# A minibinder on the helices and sheet edge of a metallopeptidase family protein

The binder covers a surface where helices lie beside an exposed strand, with loops and charged side chains around the rim. This surface belongs to a metallopeptidase family protein from unclassified Gammaproteobacteria, and the sequence may be just one domain of it. All structures and binding outcomes here are predictions from modelled interfaces, not measurements.

Target: MRPNKLRNRRYRTARITRQKRALFERLFKQVFHTLPAAARDLLKTIPVAVDDYPTTVIQTEMKVDSDELFGLYTGTPPVERSIEHVGSLGDVIHIYRMALLLDATTRTGRIDQDRLRKQIRITLLHELGHYHGFDEDELDRLGY

Starting binder, 87 residues: MSRFESKAVVQLDDDVYLNVHVSEKNGKLRIYAVSYKGKSPDEPDSATIFAADDLEIEVVERTSDLLIIRVRFKGRERELYFLMDLS

Predicted complex (target, then binder):
Amino acid sequence: MRPNKLRNRRYRTARITRQKRALFERLFKQVFHTLPAAARDLLKTIPVAVDDYPTTVIQTEMKVDSDELFGLYTGTPPVERSIEHVGSLGDVIHIYRMALLLDATTRTGRIDQDRLRKQIRITLLHELGHYHGFDEDELDRLGY
Amino acid sequence: MSRFESKAVVQLDDDVYLNVHVSEKNGKLRIYAVSYKGKSPDEPDSATIFAADDLEIEVVERTSDLLIIRVRFKGRERELYFLMDLS
């Protein structure tokens, strides 16, 4: 499954207010409570990084604008995951606020909270599924 | 005998990284976090909690079966969430 991208680019990228970040955190926490046990088990060892935009390096490598990427999984391959290995990078799921907020913003400028919760959930499950090899049937059971 | 251990290295800026290690030992939560410049982070041997001047660490959710910790770098909007199942 490809990374989720915002398909409608007519909206200008806007600064994210403190109120929108607080709303995002509230909805993110609600999504976590709804995740299947298998996904929550993985998230016990895979932290979630929430940022407004991907870094410029990621934007270049993924060939996306700052407001086009919903999420990204980064990490060390499983064969190299030793907690005693110096310089080892842990797995991280990245979630990007601007792209997700823009996707959920209606034409009147309001945020559709149900849509935002759904897209956060899809993004989390997509990144977990891609890395851990969930097949189509397993993703359907997880509600993806 | 840790019930939970998680590490993250995330880029905060072009040459600035945040290294976070969260663990639970003997019923105690331990958080080690340091920001640094450069691309060669050292892996800490100690399970010691460090709070850099620029780091904020907060418990943002605690229920009977869930703990969510937020690590935030002051002046930046990058947030790192660690989730622990307490059930």
């Amino acid at each position: 499954m490809r990374p989720n991208k915002l398909r409608n680019r007519r909206y200008r990228t806007a600064r994210i207010t403190r109120q929108k970040r607080a709303l995002f955190e509230r909805l993110f926490k609600q999504v976590f409570h709804t995740l299947p046990a298998a996904a929550r088990d993985l998230l016990k060892t895979i932290p979630v990084a929430v940022d407004d935009y991907p870094t410029t390096v990621i934007q270049t490598e993924m060939k996306v604008d700052s407001d086009e990427l919903f999420g990204l999984y980064t990490g060390t391959p499983p064969v190299e995951r030793s907690i005693e290995h110096v310089g080892s990078l842990g797995d991280v799921i990245h979630i990007y606020r601007m792209a997700l907020l823009l996707d959920a913003t209606t034409r009147t400028g309001r945020i559709d909270q149900d849509r935002l919760r759904k897209q956060i959930r899809i993004t989390l499950l997509h990144e977990l599924g891609h890395y851990h090899g969930f097949d189509e049937d397993e993703l359907d059971r997880l509600g993806y | 005998m840790s019930r939970f251990e998680s590490k993250a290295v995330v880029q905060l800026d072009d040459d600035v990284y945040l290294n976070v290690h969260v663990s639970e030992k003997n019923g105690k939560l331990r958080i080690y976090a340091v920001s640094y410049k450069g691309k060669s982070p050292d892996e800490p041997d100690s399970a010691t909690i460090f709070a850099a001047d620029d780091l904020e660490i907060e418990v943002v959710e605690r229920t009977s079966d869930l703990l969510i910790i937020r690590v935030r770098f002051k002046g930046r909007e990058r947030e790192l969430y660690f989730l622990m199942d307490l059930s």

Each trial mutates the parent sequence, meaning the best design so far. Target residues are marked as such, and all others are the binder's.

## Strand 7 and the loop before it

If I introduce R78→E + L83→K, does predicted binding go down? Yes, sharply, and no reliable pose emerges. In the parent sequence, loop residue R78 forms a salt bridge with target D51, and L83 on strand 7 rests against target F32. The mutations would set acid against acid and put a charge on a hydrophobic patch. Either could be responsible.

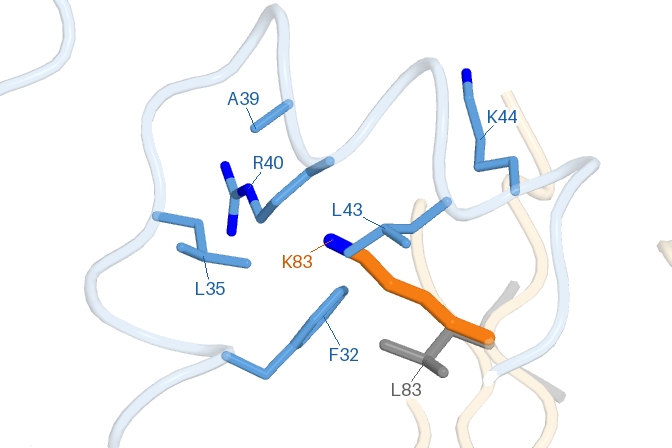
L83→K, laid onto the earlier pose near target F32, L43 and K44, with the old side chain gray, the new one orange and target residues blue. Throughout, dashed lines are the polar contacts of just the one model drawn; the discussion ignores those that don't recur across predictions.

Is there any binding benefit from D85→E? Yes, a predicted benefit, and the mutation is kept. Both acids on strand 7 lie against target K44, so the local contact explains little. The pose shifts, however: E77 gains a salt bridge with target R15 and a backbone hydrogen bond with target R21. These may outweigh R72 moving close to the like-charged target R18.

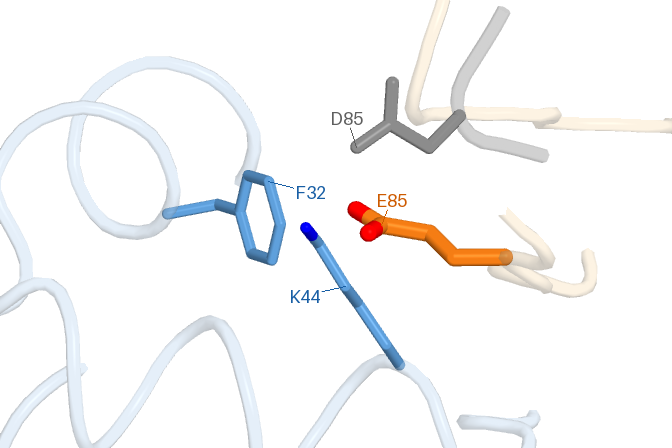
D85→E near target F32 and K44, with the old binder laid onto the new pose.

Is R78→P + E79→S good or bad for binding? Good, by prediction, and both join the parent sequence. P78 touches target D51 without arginine's salt bridge. On strand 7, S79 gives up glutamate's contacts with target R21 and R97 but pairs its backbone with target V50. As the pose shifts, V60 meets target K29, while E61 loses its salt bridge there. Proline may stiffen the approach to the paired strand, though neither mutation can be credited alone.

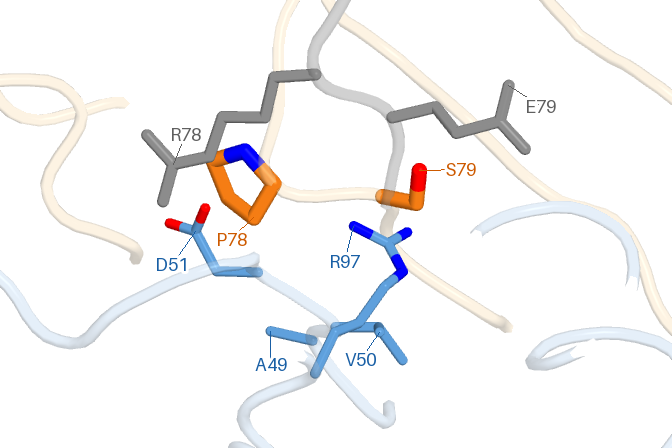
R78→P + E79→S near target V50, D51 and R97, with the old binder laid onto the new pose.

Should I expect D14→E + P78→N to boost binding? No, expect a steep decline. Loop residue D14 loses its hydrogen bond to target T56 on lengthening. N78 still touches target D51, but the pose moves, V60 loses contacts with target E25 and K29, and E85 approaches the acidic target D41. A looser loop or the missing hydrogen bond could lie behind this.

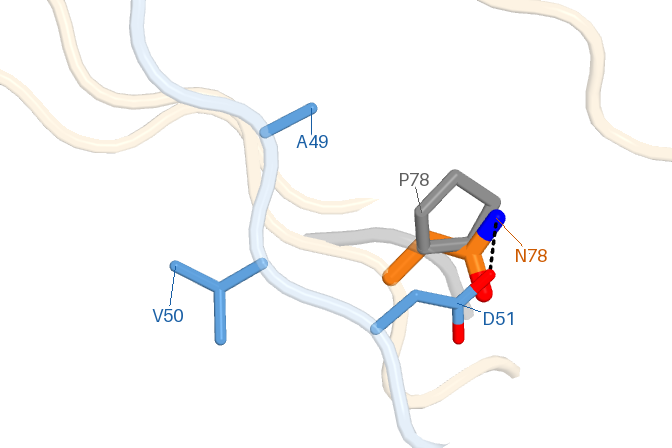
P78→N near target A49, V50 and D51.

## Strands 1, 5 and 7

How does E61→I + L80→I change affinity? It probably lowers it. On strand 5, E61 hydrogen-bonds to target H33, whereas isoleucine can only nestle against target F32 and H33. Meanwhile, L66 loses its contact with target F32. Position 80 on strand 7 touches target A49 either way. The lost hydrogen bond is a plausible cost, but a contribution from I80 cannot be excluded.

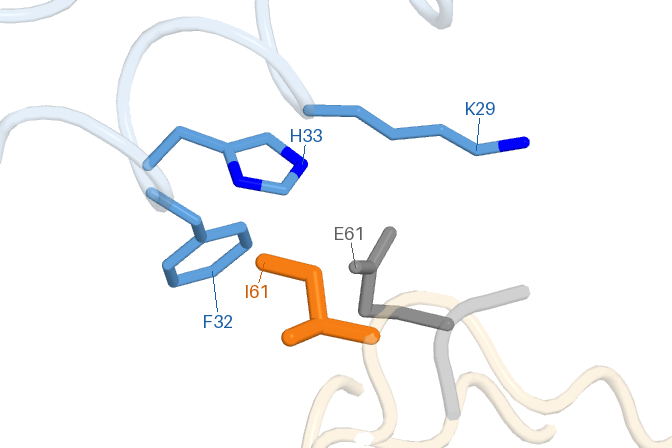
E61→I near target K29, F32 and H33.

Imagine a binder that differs from the parent sequence only by K7→I. How would its affinity compare? It is predicted to be lower. K7 on strand 1 brushes target P47 and the loop around target G90, and isoleucine makes only faint contact too. The cost may lie elsewhere, since V60 loses contacts with target E25 and K29, and L66 leaves target F32.

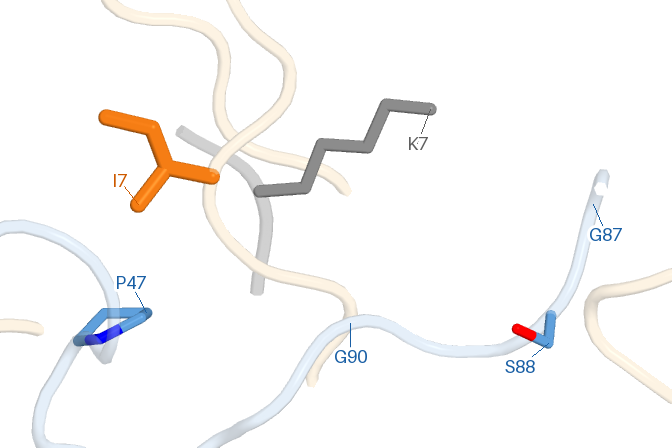
K7→I near target P47, G87, S88 and G90.

If I introduce L83→I, does predicted binding go down? No, it goes up, and I83 is carried forward. Leucine touches only target F32, while isoleucine also reaches target L43 and K44, and E85 gains a salt bridge with that lysine. Isoleucine branches close to the backbone, which suits strands and seems to fit this hydrophobic patch more fully.

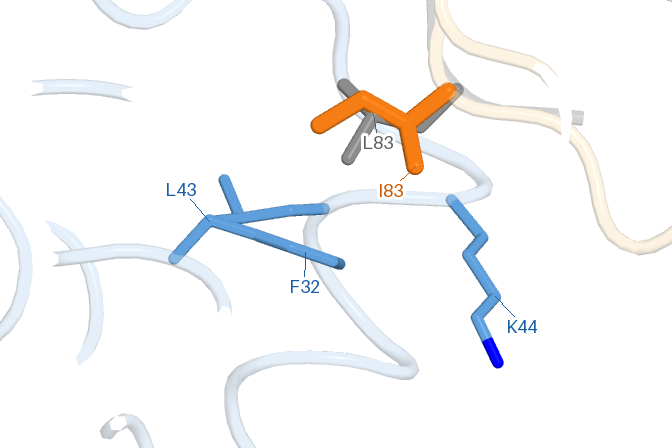
L83→I near target F32, L43 and K44.

Does S79→D + I83→L bring any binding benefit? None; it is a predicted liability. D79 keeps the backbone pairing with target V50 and adds a salt bridge to target R97. However, L83 retreats to target F32 alone, and E85 loses its bridge to target K44. Undoing the isoleucine gain could explain the decline, leaving the aspartate's own effect unclear.

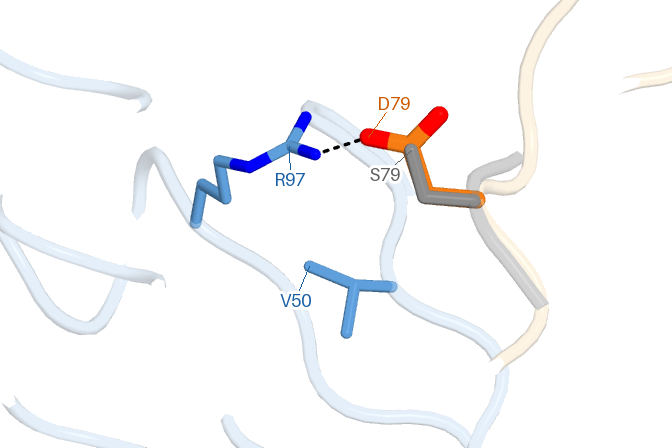
S79→D near target V50 and R97.

Is S6→N good or bad for binding? Neither, by prediction, so serine stays. S6 on strand 1 only grazes target T45 and P47. Asparagine hydrogen-bonds to the backbone of target T45 and leans on target P47, but a bond at the rim may do little more than replace one to water.

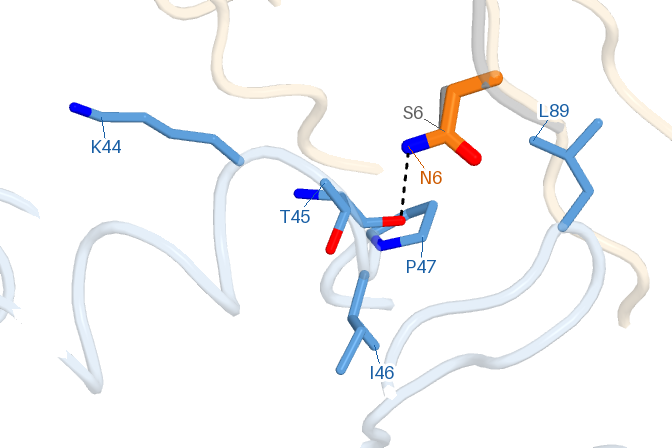
S6→N near target T45 and P47.

Should I expect K7→M + F82→Y to boost binding? No, expect little change, and neither is adopted. Methionine, like lysine, only skims target P47, G90 and D91. On strand 7, tyrosine keeps phenylalanine's ring contact with target P47, and its hydroxyl has no evident partner.

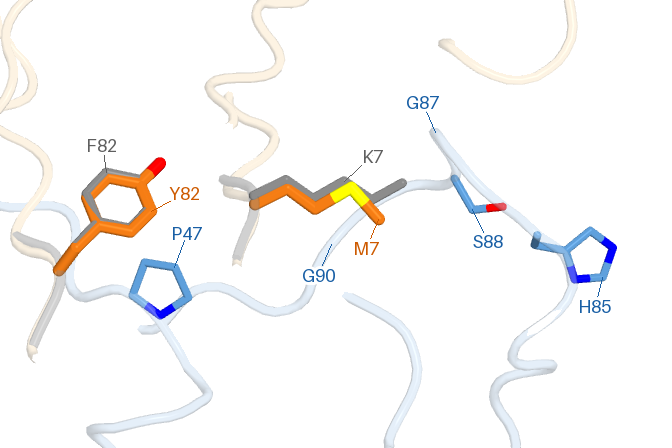
K7→M + F82→Y near target P47, S88 and G90.

How does E61→R + L80→I change affinity? It probably lowers it greatly, and the model finds no dependable pose. E61 both touches and hydrogen-bonds to target H33, and arginine would bring a long, positive side chain near target K29. Since I80, over target A49, also appears in the milder decline with I61, the charge reversal is the likelier source of the extra damage.

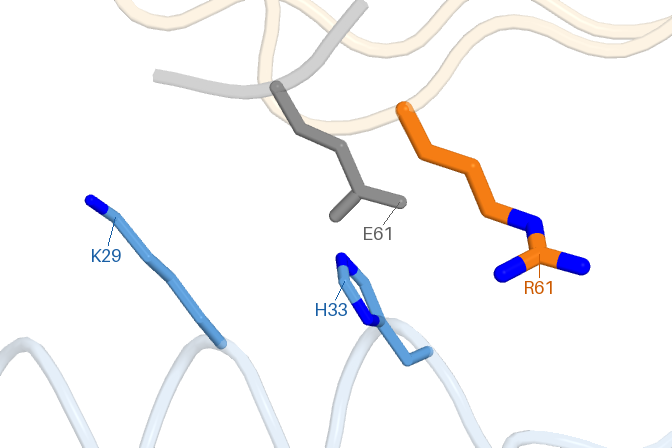
E61→R near target K29 and H33.

## The helical face and the flanking loops

Suppose the parent sequence gains just Y81→W + I83→K. How would its affinity compare? It is predicted to be far lower, with no trustworthy pose. Y81 on strand 7 hydrogen-bonds to target E25, packs against target F28 and V50, and pairs its backbone with target V48. Tryptophan is bulkier and lacks the hydroxyl, while K83 again puts charge on the patch by target F32. The two effects cannot be separated.

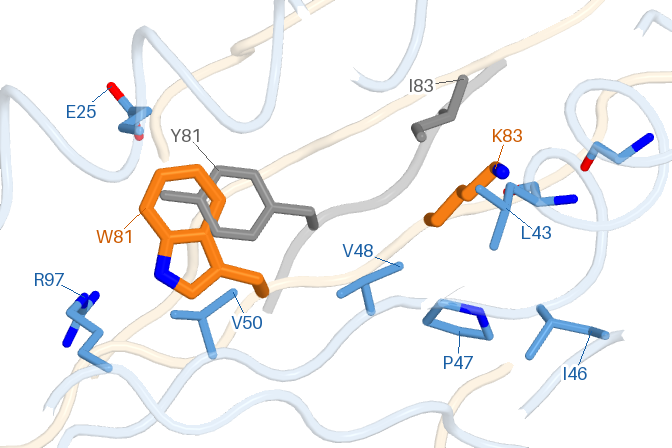
Y81→W + I83→K, laid onto the earlier pose near target E25, L43, V48 and V50.

If I introduce E77→S, does predicted binding go down? Yes, it drops. Loop residue E77 forms salt bridges with target R21 and R97, although it lies near the acidic target D51. Serine replaces that repulsion with a hydrogen bond but loses both bridges, which appear to be worth more.

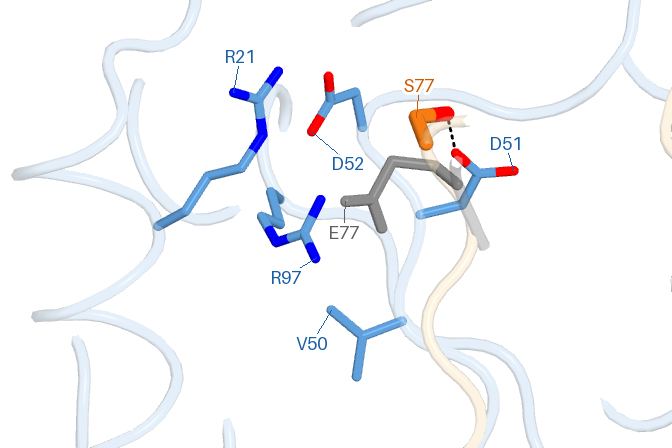
E77→S near target R21, D51 and R97.

Is there any binding benefit from L66→E? None; it is a large predicted liability. L66 on strand 6 covers target F32, whereas glutamate forms salt bridges with target R40 and K44. I68 moves onto target F32, but V60 and Y81 lose their packing against target E25. The new charge pairs apparently cannot repay the disturbed packing.

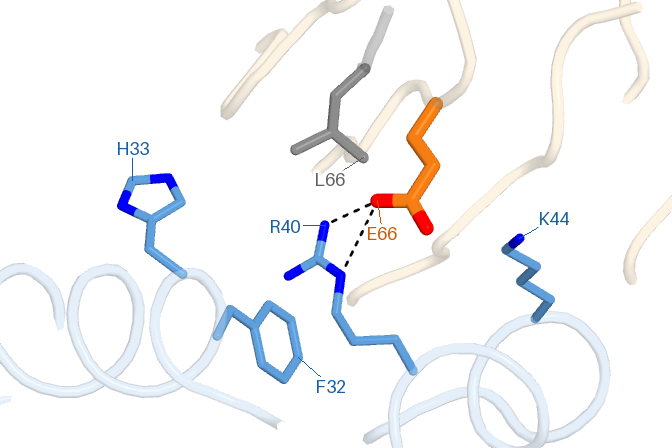
L66→E near target F32, R40 and K44.

Is R70→K + I83→L good or bad for binding? Bad, by prediction. Lysine on strand 6 preserves arginine's salt bridge with target E25, but L83 loses isoleucine's contact with target K44, and E61 stops packing against target H33. The result fits the earlier preference for I83 and says little about K70 alone.

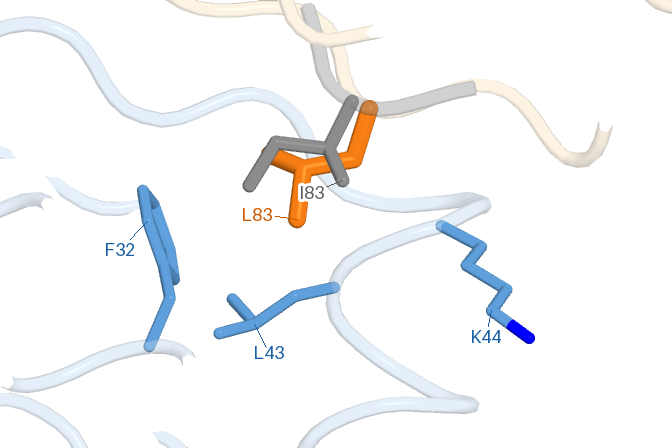
I83→L near target F32, L43 and K44.

Should I expect K7→I + D13→S to boost binding? Yes, a boost is predicted, and both are kept. I7 now lies against target L89 and makes a backbone hydrogen bond with target G90, where lysine only brushed the loop. At position 13, also on strand 1, aspartate has no lasting contact and serine grazes target V57. Since K7→I alone fares worse in an earlier parent sequence, its fit may depend on S13, on the I83 acquired since, or on both.

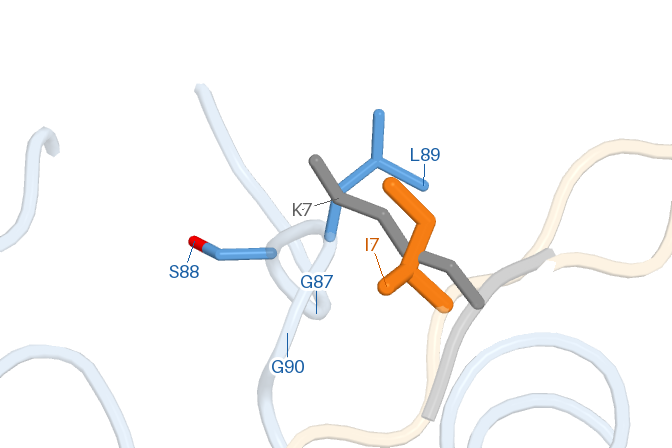
K7→I near target S88, L89 and G90.

How does S6→N + L66→E change affinity? It probably lowers it greatly. N6 hydrogen-bonds to the backbone of target K44, and E66 again trades target F32 for salt bridges with target R40 and K44. I7 also loses its hold on target L89 and G90. Given the earlier single mutations, E66 is the likelier cause, and the parent sequence stands.

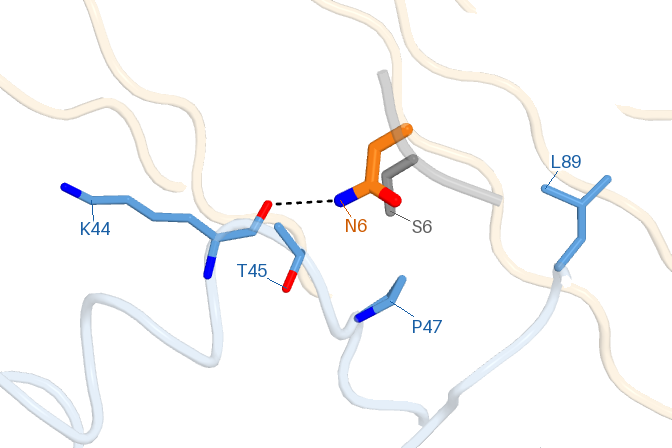
S6→N near target K44, T45 and P47.

## The whole interface

The best design carries K7→I + D13→S + R78→P + E79→S + L83→I + D85→E. It has a confidently modelled interface and is predicted to bind far better than the start.

Final binder: MSRFESIAVVQLSDDVYLNVHVSEKNGKLRIYAVSYKGKSPDEPDSATIFAADDLEIEVVERTSDLLIIRVRFKGREPSLYFIMELS

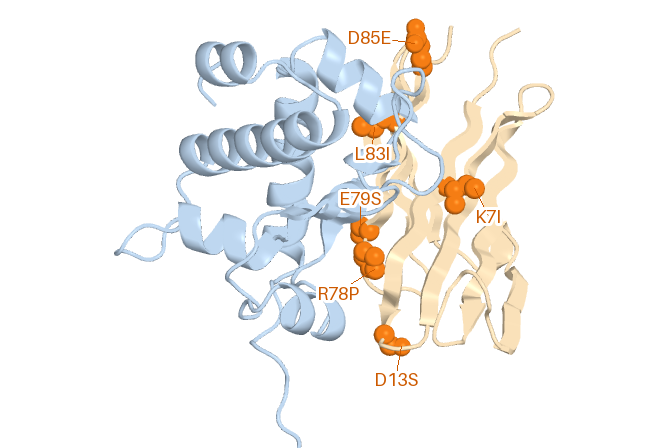
The final complex, with the target pale blue, the binder pale orange and the side chains that differ from the start as orange spheres.

The predictions favor a strand paired with target V48 and V50 through the backbones of Y81 and S79, with Y81 also reaching target E25 and F28. Beside it, the patch around target F32 wants hydrophobic side chains: leucine at 66, and isoleucine rather than leucine at 83. L80 and F82 cover target A49 and P47. Proline at 78 is favored together with S79, and isoleucine at 7 suits the loop at target L89 only in the later, S13-bearing design.

Around this core, the favored design places glutamates at 61 for target H33, at 77 for target R97 and at 85 for target K44, with a positive side chain at 70 for target E25. The predictions argue against removing the acid at 77 and, less directly, against a positive charge at 61 or 83. They also argue against an acid at 66, where new salt bridges come at the expense of hydrophobic packing.